The target is a bacterial transcriptional regulator of the MarR family.

Target sequence: MPKDDDILLDLNQFFPYQLSILAQQVTEFIAKIYEKHGLTRTDWRVLAAVGFHGEISARDICKFTRLEKMPVSRAIAKLIRAGLLLQHPGSLDRRTNVLNLTSEGAKVHQHIIPLVKAQEERLLEGLSTQEREQLKALTVKLGQQLEVATK

Starting minibinder: SLEAIIARFSDDELQALVRALVRAGYNMDGSYATSGVLQARIRALEDSKDPAAIAERKRLKDMLDELAPSFFRGFP

Co-folded model of the target and the binder:
């Protein structure tokens, strides 16, 4: 019965499934870096969003990172307790509470960034320059096709 | 450094750089350097009550807000 697998959906040949598995593997590979510093992925993304803005509300963190409100709230509370964030009235709108890195939070953020970049290089190390360029181009092309198709 | 080069940009050049980074998508070095310059300029105007300085802080904050979603789309 050599043709039976031609009728069935083979998940190992189903591109969306393969892409999801690769995305999970990549996420876990990068996460090893900030997890060594006691940060979940949400903790790290929150810390980085504050470092990137210098001053930002919890609402805007959710907006820019596409993280949910409750996980962000828990991460903020954890990072404040750890002395990495502080909260205060905003400089542009004092009715809105905003977050800033503490001195220690800035040190942690600055320390982790080059390590994450190095981990990305390790991820791609087995690919030639041409293969990296092709992968980037195909990812962009597919993303653009999906934007058009879903509008 | 890249941040030192960008720090010398005019307002128009800085806005053009933000738009270019948004079009390019994820770029860690360029986006962090540009954000550093934007934050420094905002801090320099933080205590002024001059309406022009308040408007400029808002304009600079809008540039950060424009840049952030495209950066975090690819951010690990």
């Amino acid at each position: 019965m050599p043709k039976d697998d031609d009728i069935l959906l083979d998940l190992n040949q189903f591109f969306p499934y393969q892409l999801s598995i690769l995305a999970q593997q990549v996420t876990e590979f990068i996460a090893k870096i900030y997890e060594k510093h006691g940060l979940t992925r949400t903790d790290w993304r929150v810390l980085a969003a504050v470092g990137f803005h210098g001053e930002i509300s919890a609402r805007d963190i959710c907006k820019f990172t596409r993280l949910e409100k409750m996980p962000v709230s828990r991460a903020i509370a954890k990072l404040i307790r750890a002395g990495l964030l502080l909260q205060h009235p905003g400089s542009l709108d004092r009715r809105t509470n905003v977050l800033n890195l503490t001195s220690e939070g800035a040190k942690v953020h600055q320390h982790i960034i080059p390590l994450v970049k190095a981990q990305e290089e390790r991820l791609l190390e087995g690919l030639s320059t041409q293969e990296r360029e092709q992968l980037k181009a195909l990812t962009v092309k597919l993303g653009q096709q999906l934007e058009v198709a879903t509008k | 450094s890249l941040e030192a080069i960008i720090a010398r940009f005019s307002d128009d050049e800085l806005q053009a750089l933000v738009r270019a980074l948004v079009r390019a998508g994820y770029n860690m070095d360029g986006s962090y350097a540009t954000s550093g310059v934007l934050q420094a300029r905002i801090r320099a105007l933080e205590d002024s009550k001059d309406p022009a300085a308040i408007a400029e802080r808002k304009r600079l904050k809008d540039m950060l807000d424009e840049l952030a979603p495209s950066f975090f789309r690819g951010f690990p």

Every structure and change in binding described here came from a computer model's predictions, and none was measured.

## Round 1: positions 31 and 72

We began with Ser31Tyr and Phe72Ile in the binder. Ser31 rested on the target's Phe52, while Phe72 lay against target Ala48, Ala49, Phe52 and Thr65 and made a backbone hydrogen bond to Arg45.

Predicted binding was weaker, so the starting design remained our reference, the best so far. Tyr31 found no new partner, and Ile72 traded target Ala48 for Phe64. Either the bulky tyrosine or the branched isoleucine may have fitted poorly.

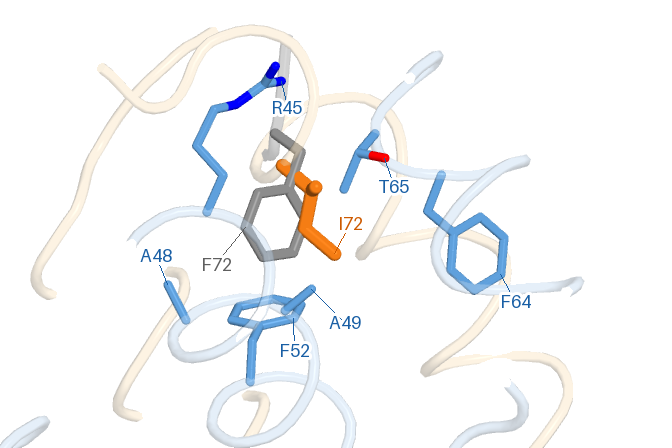
Phe72Ile near target Ala48, Ala49, Phe52 and Phe64, with the old side chain gray, the new one orange and target residues blue. Dashes in these pictures mark polar contacts in a single prediction; the text counts only contacts that most of the models share.

## Round 2: positions 67 and 75

Next came Leu67Gly and Phe75Tyr. Leu67, in the binder's fourth helix, also leaned on target Phe52. Phe75, in the tail, nestled against target Trp44, Arg45 and Ala48.

This variant ranked far lower, and the model could not place it reliably. Glycine removes a hydrophobic side chain and loosens helices, while tyrosine adds a polar hydroxyl, so both were plausible causes.

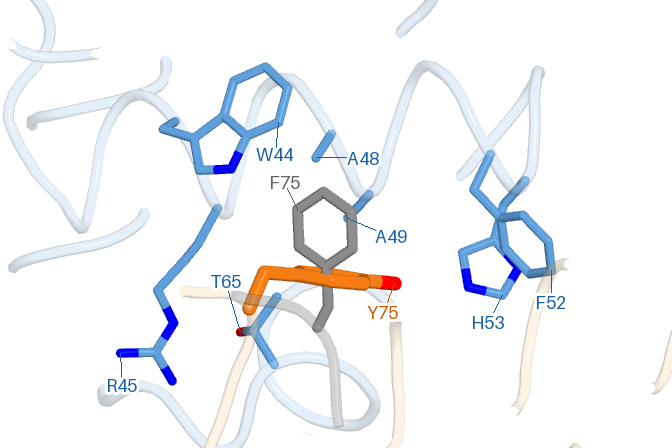
Phe75Tyr beside target Trp44, Arg45 and Ala48.

## Round 3: positions 32 and 61

Tyr32Phe was paired with Lys61Arg. In the binder's third helix, Tyr32 touched target Phe52, His109 and Ile113, hydrogen bonding to the histidine. Lys61 lay against target Leu92.

Together they were expected to hurt binding. Phe32 lost His109 altogether, while Arg61 left Leu92 and bonded to the target backbone at His53 and Glu55. Those new bonds may not have made up for the missing hydroxyl.

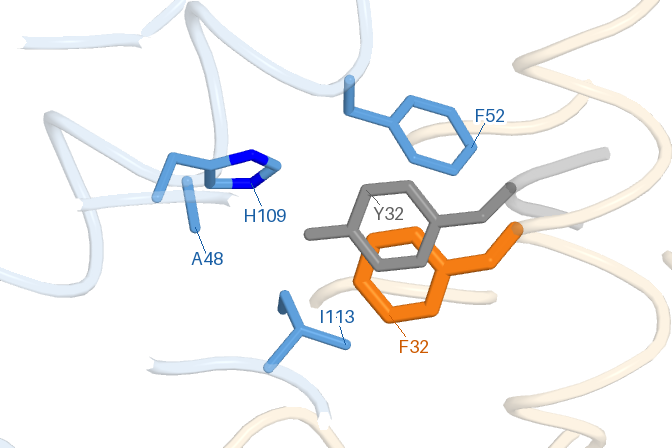
Tyr32Phe with target Phe52, His109 and Ile113.

## Round 4: positions 67 and 75

Leu67Gln and Phe75Ile returned to the leucine on target Phe52 and the ring beside target Trp44, Arg45 and Ala48.

Predicted binding was much weaker, with no trustworthy arrangement of the complex. Glutamine puts a polar group at a hydrophobic contact, and isoleucine lacks a broad, flat face. Either could have been responsible.

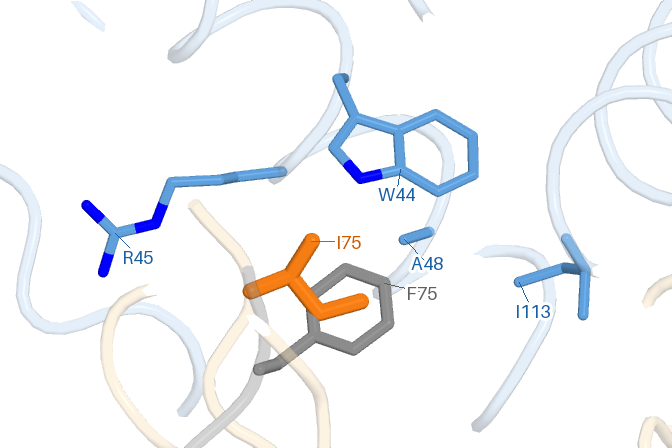
Phe75Ile among target Trp44, Arg45, Ala48 and Ile113.

## Round 5: positions 64 and 71

Here the mutations were Leu64Arg and Phe71Leu. The binder's Leu64 sat against target His53, and its Phe71 against target Phe52.

The pair ranked far below the reference and did not dock convincingly. Adding a charge and removing an aromatic ring may each have disrupted the cover over these neighboring target rings.

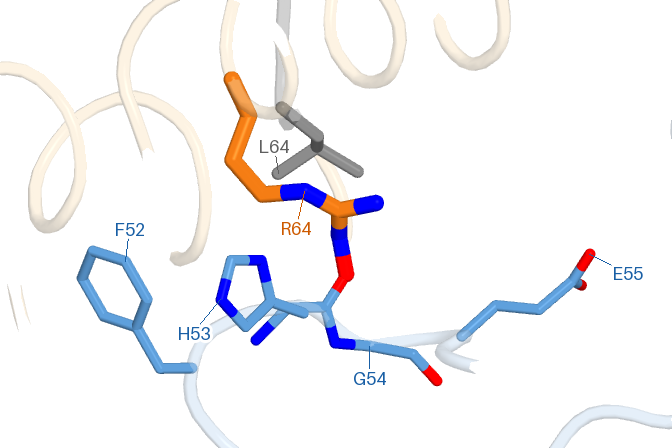
Leu64Arg near target Phe52, His53 and Glu55.

## Round 6: positions 58 and 75

Lys58Glu was combined with Phe75Ile. Lys58 only grazed target Leu92, whereas Phe75 was seated against target Trp44, Arg45 and Ala48.

These mutations were expected to hurt badly, and the binder's position became uncertain. Ile75 had now appeared in two such variants, which cast suspicion on it, although reversing the charge at 58 could also have mattered.

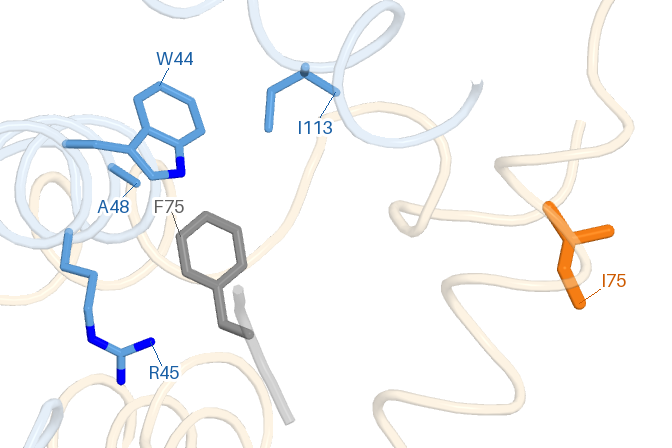
Phe75Ile, laid onto the reference pose, with target Trp44, Arg45 and Ala48.

## Round 7: positions 57 and 67

Arg57Leu and Leu67Tyr altered two residues of the fourth helix, which touched target Leu92 and Phe52, respectively.

Modelled binding came out far weaker, without a dependable pose. Smaller, polar and larger replacements for Leu67 had all accompanied steep drops. That suggested a snug hydrophobic site, though none was tested alone.

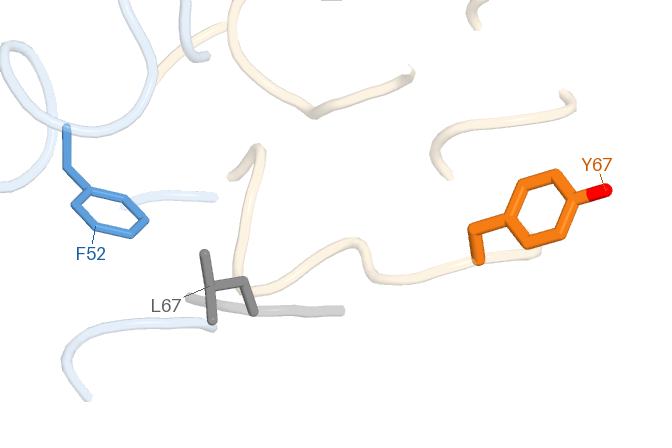
Leu67Tyr, laid onto the reference pose, next to target Phe52.

## Round 8: positions 46 and 72

Then came Glu46Arg and Phe72Leu. Glu46 had no consistent partner on the target, while Phe72 spanned target Ala48, Ala49, Phe52 and Thr65.

Predicted binding was stronger, and this variant became the reference. Arg46 brushed target Ser91. Leu72 kept the backbone bond to target Arg45 and settled against Ala49, Phe52 and Phe64. The binder's Lys61 also reached target His53, and its Arg73 gained a backbone bond to Arg45. Leucine suits helices better than isoleucine, which might explain the contrast with round 1, but the accompanying mutations differed too.

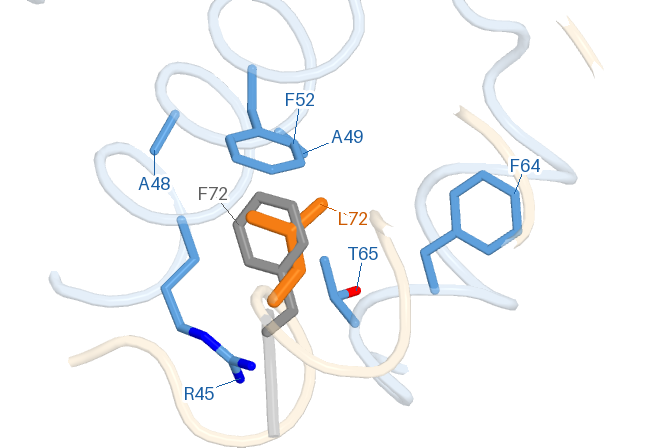
Phe72Leu surrounded by target Ala49, Phe52, Phe64 and Thr65.

## Round 9: positions 24 and 68

On this new reference came Ala24Met and Ala68Val. Ala24, in the second helix, made no lasting target contact. Ala68 sat against target Phe52 and Phe64.

The design ranked much lower. Met24 just reached target Val140, and Val68 added target His53, but the binder's Leu72 came off target Phe64. Valine may have wedged apart surfaces that alanine allowed to meet.

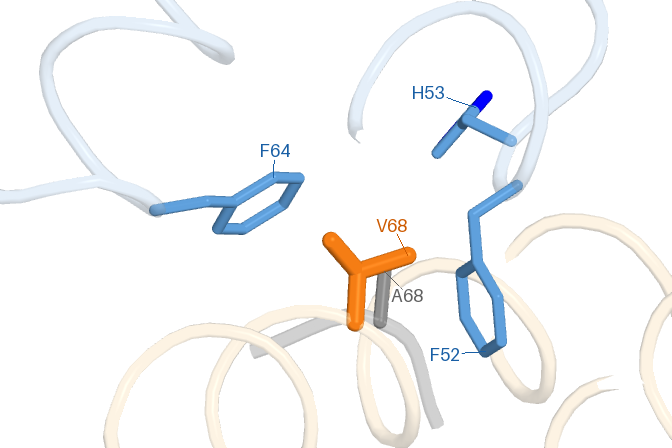
Ala68Val with target Phe52, His53 and Phe64.

## Round 10: positions 39 and 73

Gln39Leu and Arg73Tyr replaced two polar residues. Gln39 hydrogen bonded to the target backbone at Gly51 and Phe52. Arg73 made its backbone bond to target Arg45 and lay against Arg66, despite their shared charge.

Binding was predicted to be far weaker, and no reliable complex emerged. Leucine's side chain cannot make glutamine's hydrogen bonds, a likely cost, although Tyr73 may have contributed.

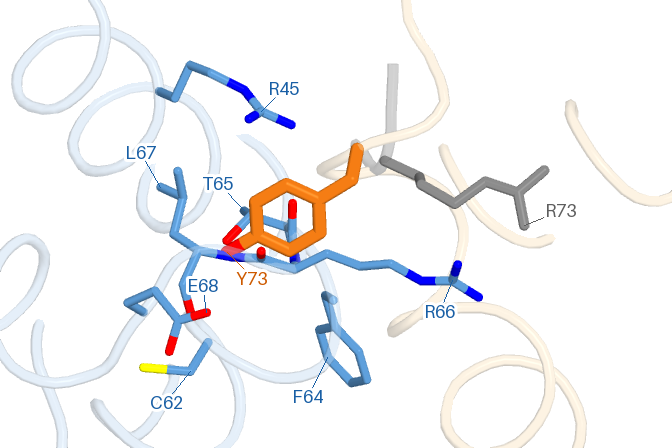
Arg73Tyr, laid onto the reference pose, near target Arg45, Phe64 and Arg66.

## Round 11: positions 72 and 76

The next pair was Leu72Tyr and Pro76Lys. Leu72 contacted target Ala49, Phe52 and Phe64. The terminal Pro76 touched target Ile30 and made a backbone bond to Trp44.

This was expected to hurt considerably. Tyr72 lost target Phe52 and the bond to Arg45, and Lys76 found no stable partner. The binder's Asp65 and Arg73 also lost hydrogen bonds, to target His53 and Arg45. Tyrosine's extra length may have displaced the helix while lysine loosened the tail.

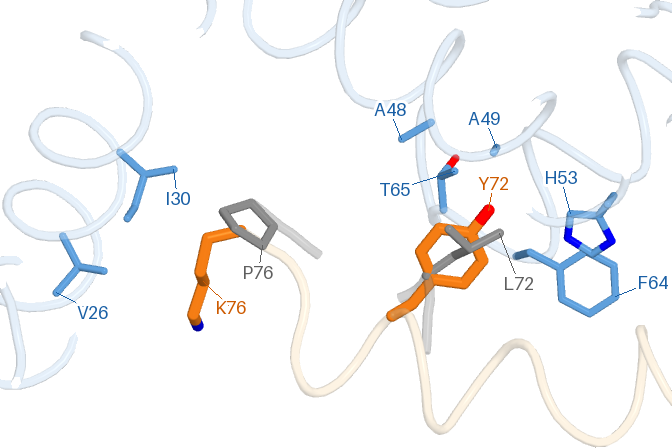
Leu72Tyr and Pro76Lys with target Ile30, Ala49, Phe64 and Thr65.

## Round 12: positions 39 and 71

Gln39Asn shortened the side chain bonded to the backbone of target Gly51 and Phe52, and Phe71Trp enlarged a ring resting on Phe52.

The variant fell far lower in the ranking. Asn39 kept only the bond to Phe52, the binder's Ser35 lost its own bond there, and Trp71 gained no partner. Asparagine was probably too short, though the larger ring could also have disturbed the site.

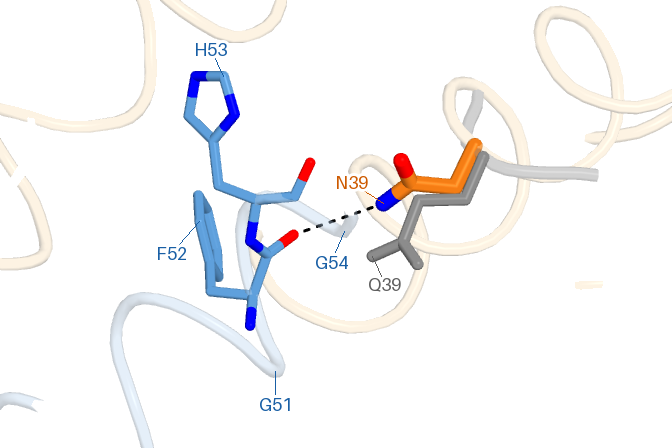
Gln39Asn beside target Gly51, Phe52, His53 and Gly54.

## Round 13: positions 28 and 75

Met28Leu came with Phe75Tyr. Met28 lay along target Lys117, and in this reference Phe75 touched target Trp44, Ala48 and Ile113.

Predicted binding weakened. Leu28 kept Lys117, but Tyr75 lost Ala48 and Ile113. The binder's Leu72 slid from target Phe64 to Thr65, and its Arg73 gained bonds to the target backbone. The added hydroxyl may have pushed the tail's ring out of its hydrophobic seat.

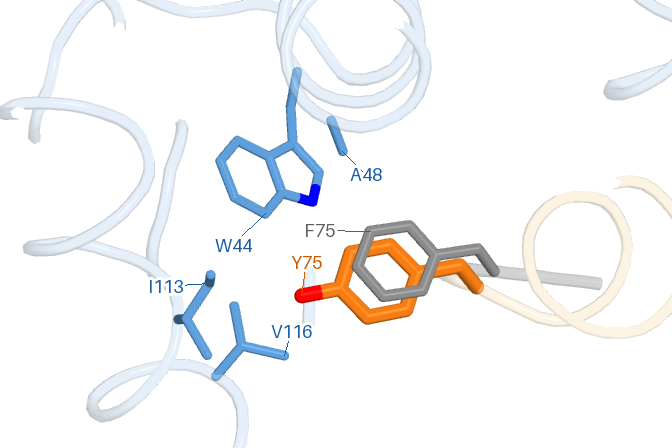
Phe75Tyr with target Trp44, Ala48, Ile113 and Val116.

## Round 14: positions 28 and 36

Met28Trp and Gly36Tyr put two rings into the third helix. Met28's partner was target Lys117, and Gly36 had no regular one.

The combination was expected to help, and it was carried forward. Trp28 covered target Ile113 as well as Lys117, and Tyr36 skimmed target Gly51 and His109, although the binder's Pro76 left target Ile30. Tryptophan likely buried more hydrophobic surface, and replacing glycine may have steadied the helix.

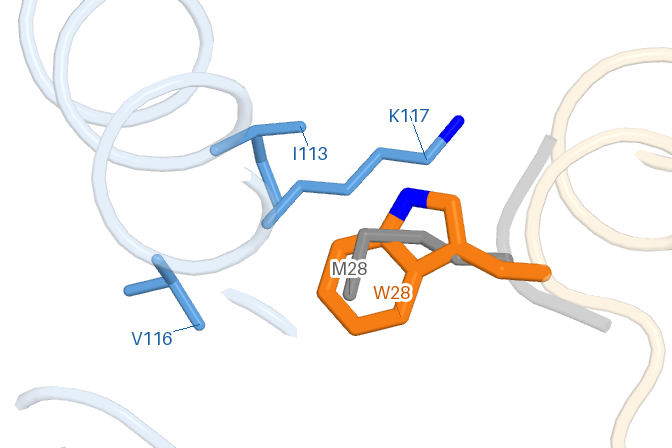
Met28Trp near target Ile113, Val116 and Lys117.

## Round 15: positions 57 and 69

Arg57Phe and Pro69Phe both lay in the fourth helix. Arg57 touched target Leu92, and Pro69 touched target Phe64.

This design ranked higher and took over as the reference. Phe57 stayed on Leu92, which the binder's Lys61 left. Phe69 spread across target Lys63, Phe64 and Arg66, with a backbone bond to Arg66. Broader coverage, the removal of a proline from a helix, or a more hydrophobic partner for Leu92 could each have helped.

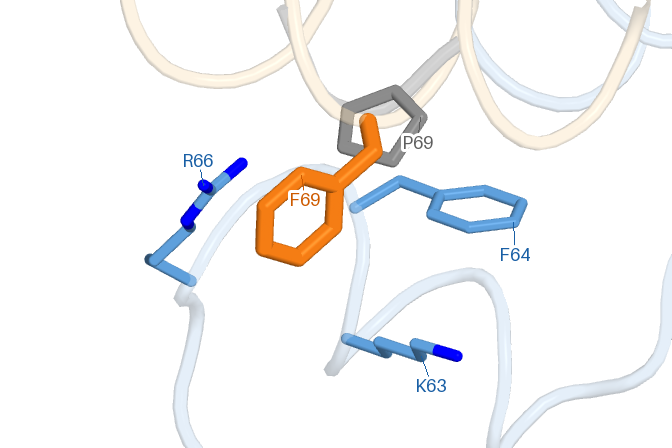
Pro69Phe against target Lys63, Phe64 and Arg66.

## Round 16: positions 64 and 69

Leu64Met and Phe69His changed the binder's contact with target His53 and its ring across target Lys63, Phe64 and Arg66.

Predicted binding was essentially unchanged, so the reference stayed. Met64 kept His53, and His69 kept Lys63 and Phe64 while giving up Arg66. The Arg66 contact therefore looked dispensable, unless methionine offset its loss.

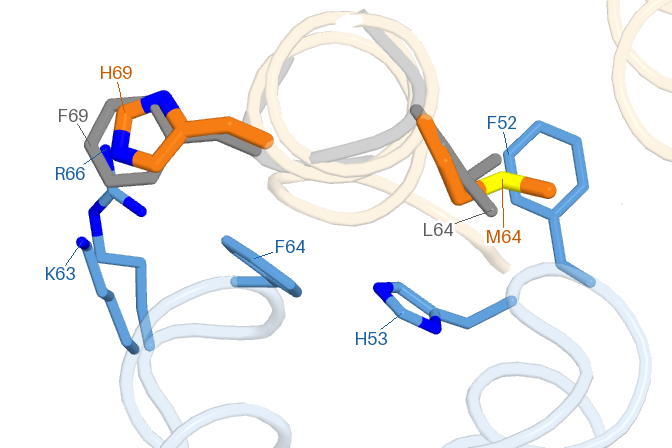
Phe69His and Leu64Met with target His53, Lys63, Phe64 and Arg66.

## Round 17: positions 64 and 69

Leu64Ile and Phe69Asn altered the same two sites, facing target His53 and the stretch from Lys63 to Arg66.

The pair ranked far lower and could not be positioned with confidence. Isoleucine branches close to the backbone, unlike leucine or methionine, and asparagine lacks the ring that proline, phenylalanine and histidine offered target Phe64. Either difference might explain the drop.

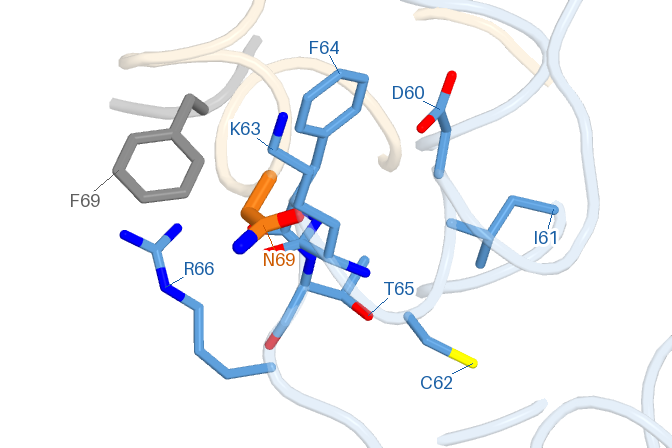
Phe69Asn, laid onto the reference pose, near target Lys63, Phe64 and Arg66.

## Round 18: positions 71 and 76

Phe71Pro was joined by Pro76Ala. Phe71 leaned on target Phe52, and Pro76 now touched target Val116 and made a backbone bond to Tyr34.

Much weaker binding was predicted, with no settled pose. Proline removes the aromatic contact and interrupts a helix's hydrogen bonding, making it the likelier cause, though alanine also offered Val116 less surface.

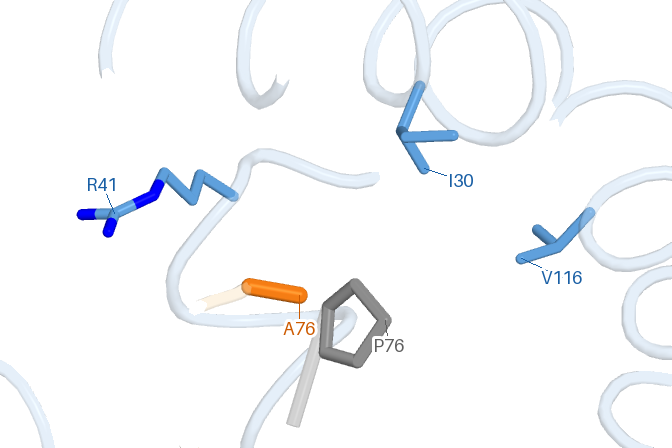
Pro76Ala with target Ile30, Arg41 and Val116.

## The resulting design

The best design came from round 15 and carried Met28Trp, Gly36Tyr, Glu46Arg, Arg57Phe, Pro69Phe and Phe72Leu. It ranked far higher than the start, with a confidently modelled interface in which Tyr36 hydrogen bonded to target Gln110.

Final sequence: SLEAIIARFSDDELQALVRALVRAGYNWDGSYATSYVLQARIRALRDSKDPAAIAEFKRLKDMLDELAFSFLRGFP

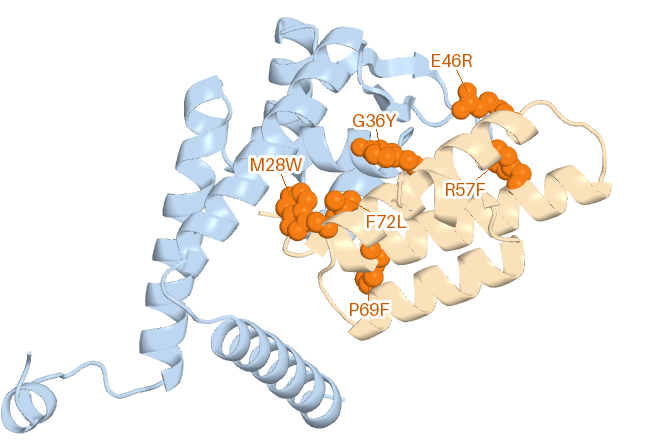
The final complex, with the target pale blue, the binder pale orange and side chains that differ from the start as orange spheres.

## What this target wants

Because mutations came in pairs, each preference here is an inference. Above all, the predictions favored enclosing target Phe52, and covering nearby Phe64, with closely fitted hydrophobic side chains: the binder's Leu67, small Ala68, Phe71 and Leu72. Polar groups completed that site, with Gln39 and Ser35 bonding to the target backbone, Tyr32 to target His109 and Asp65 to target His53.

Farther out, they favored Phe75 against target Trp44 and Ala48, a ring at binder position 69, and leucine or methionine at 64. Trp28 suited target Ile113, Val116 and Lys117, beside the salt bridge from the binder's Asp29 to that lysine.

The changes to avoid, by these predictions, were extra bulk at binder position 68, tyrosine at 72 or 75, isoleucine at 75, loss of hydrogen-bonding reach at 32 or 39, and replacement of Leu67, Phe71 or Pro76.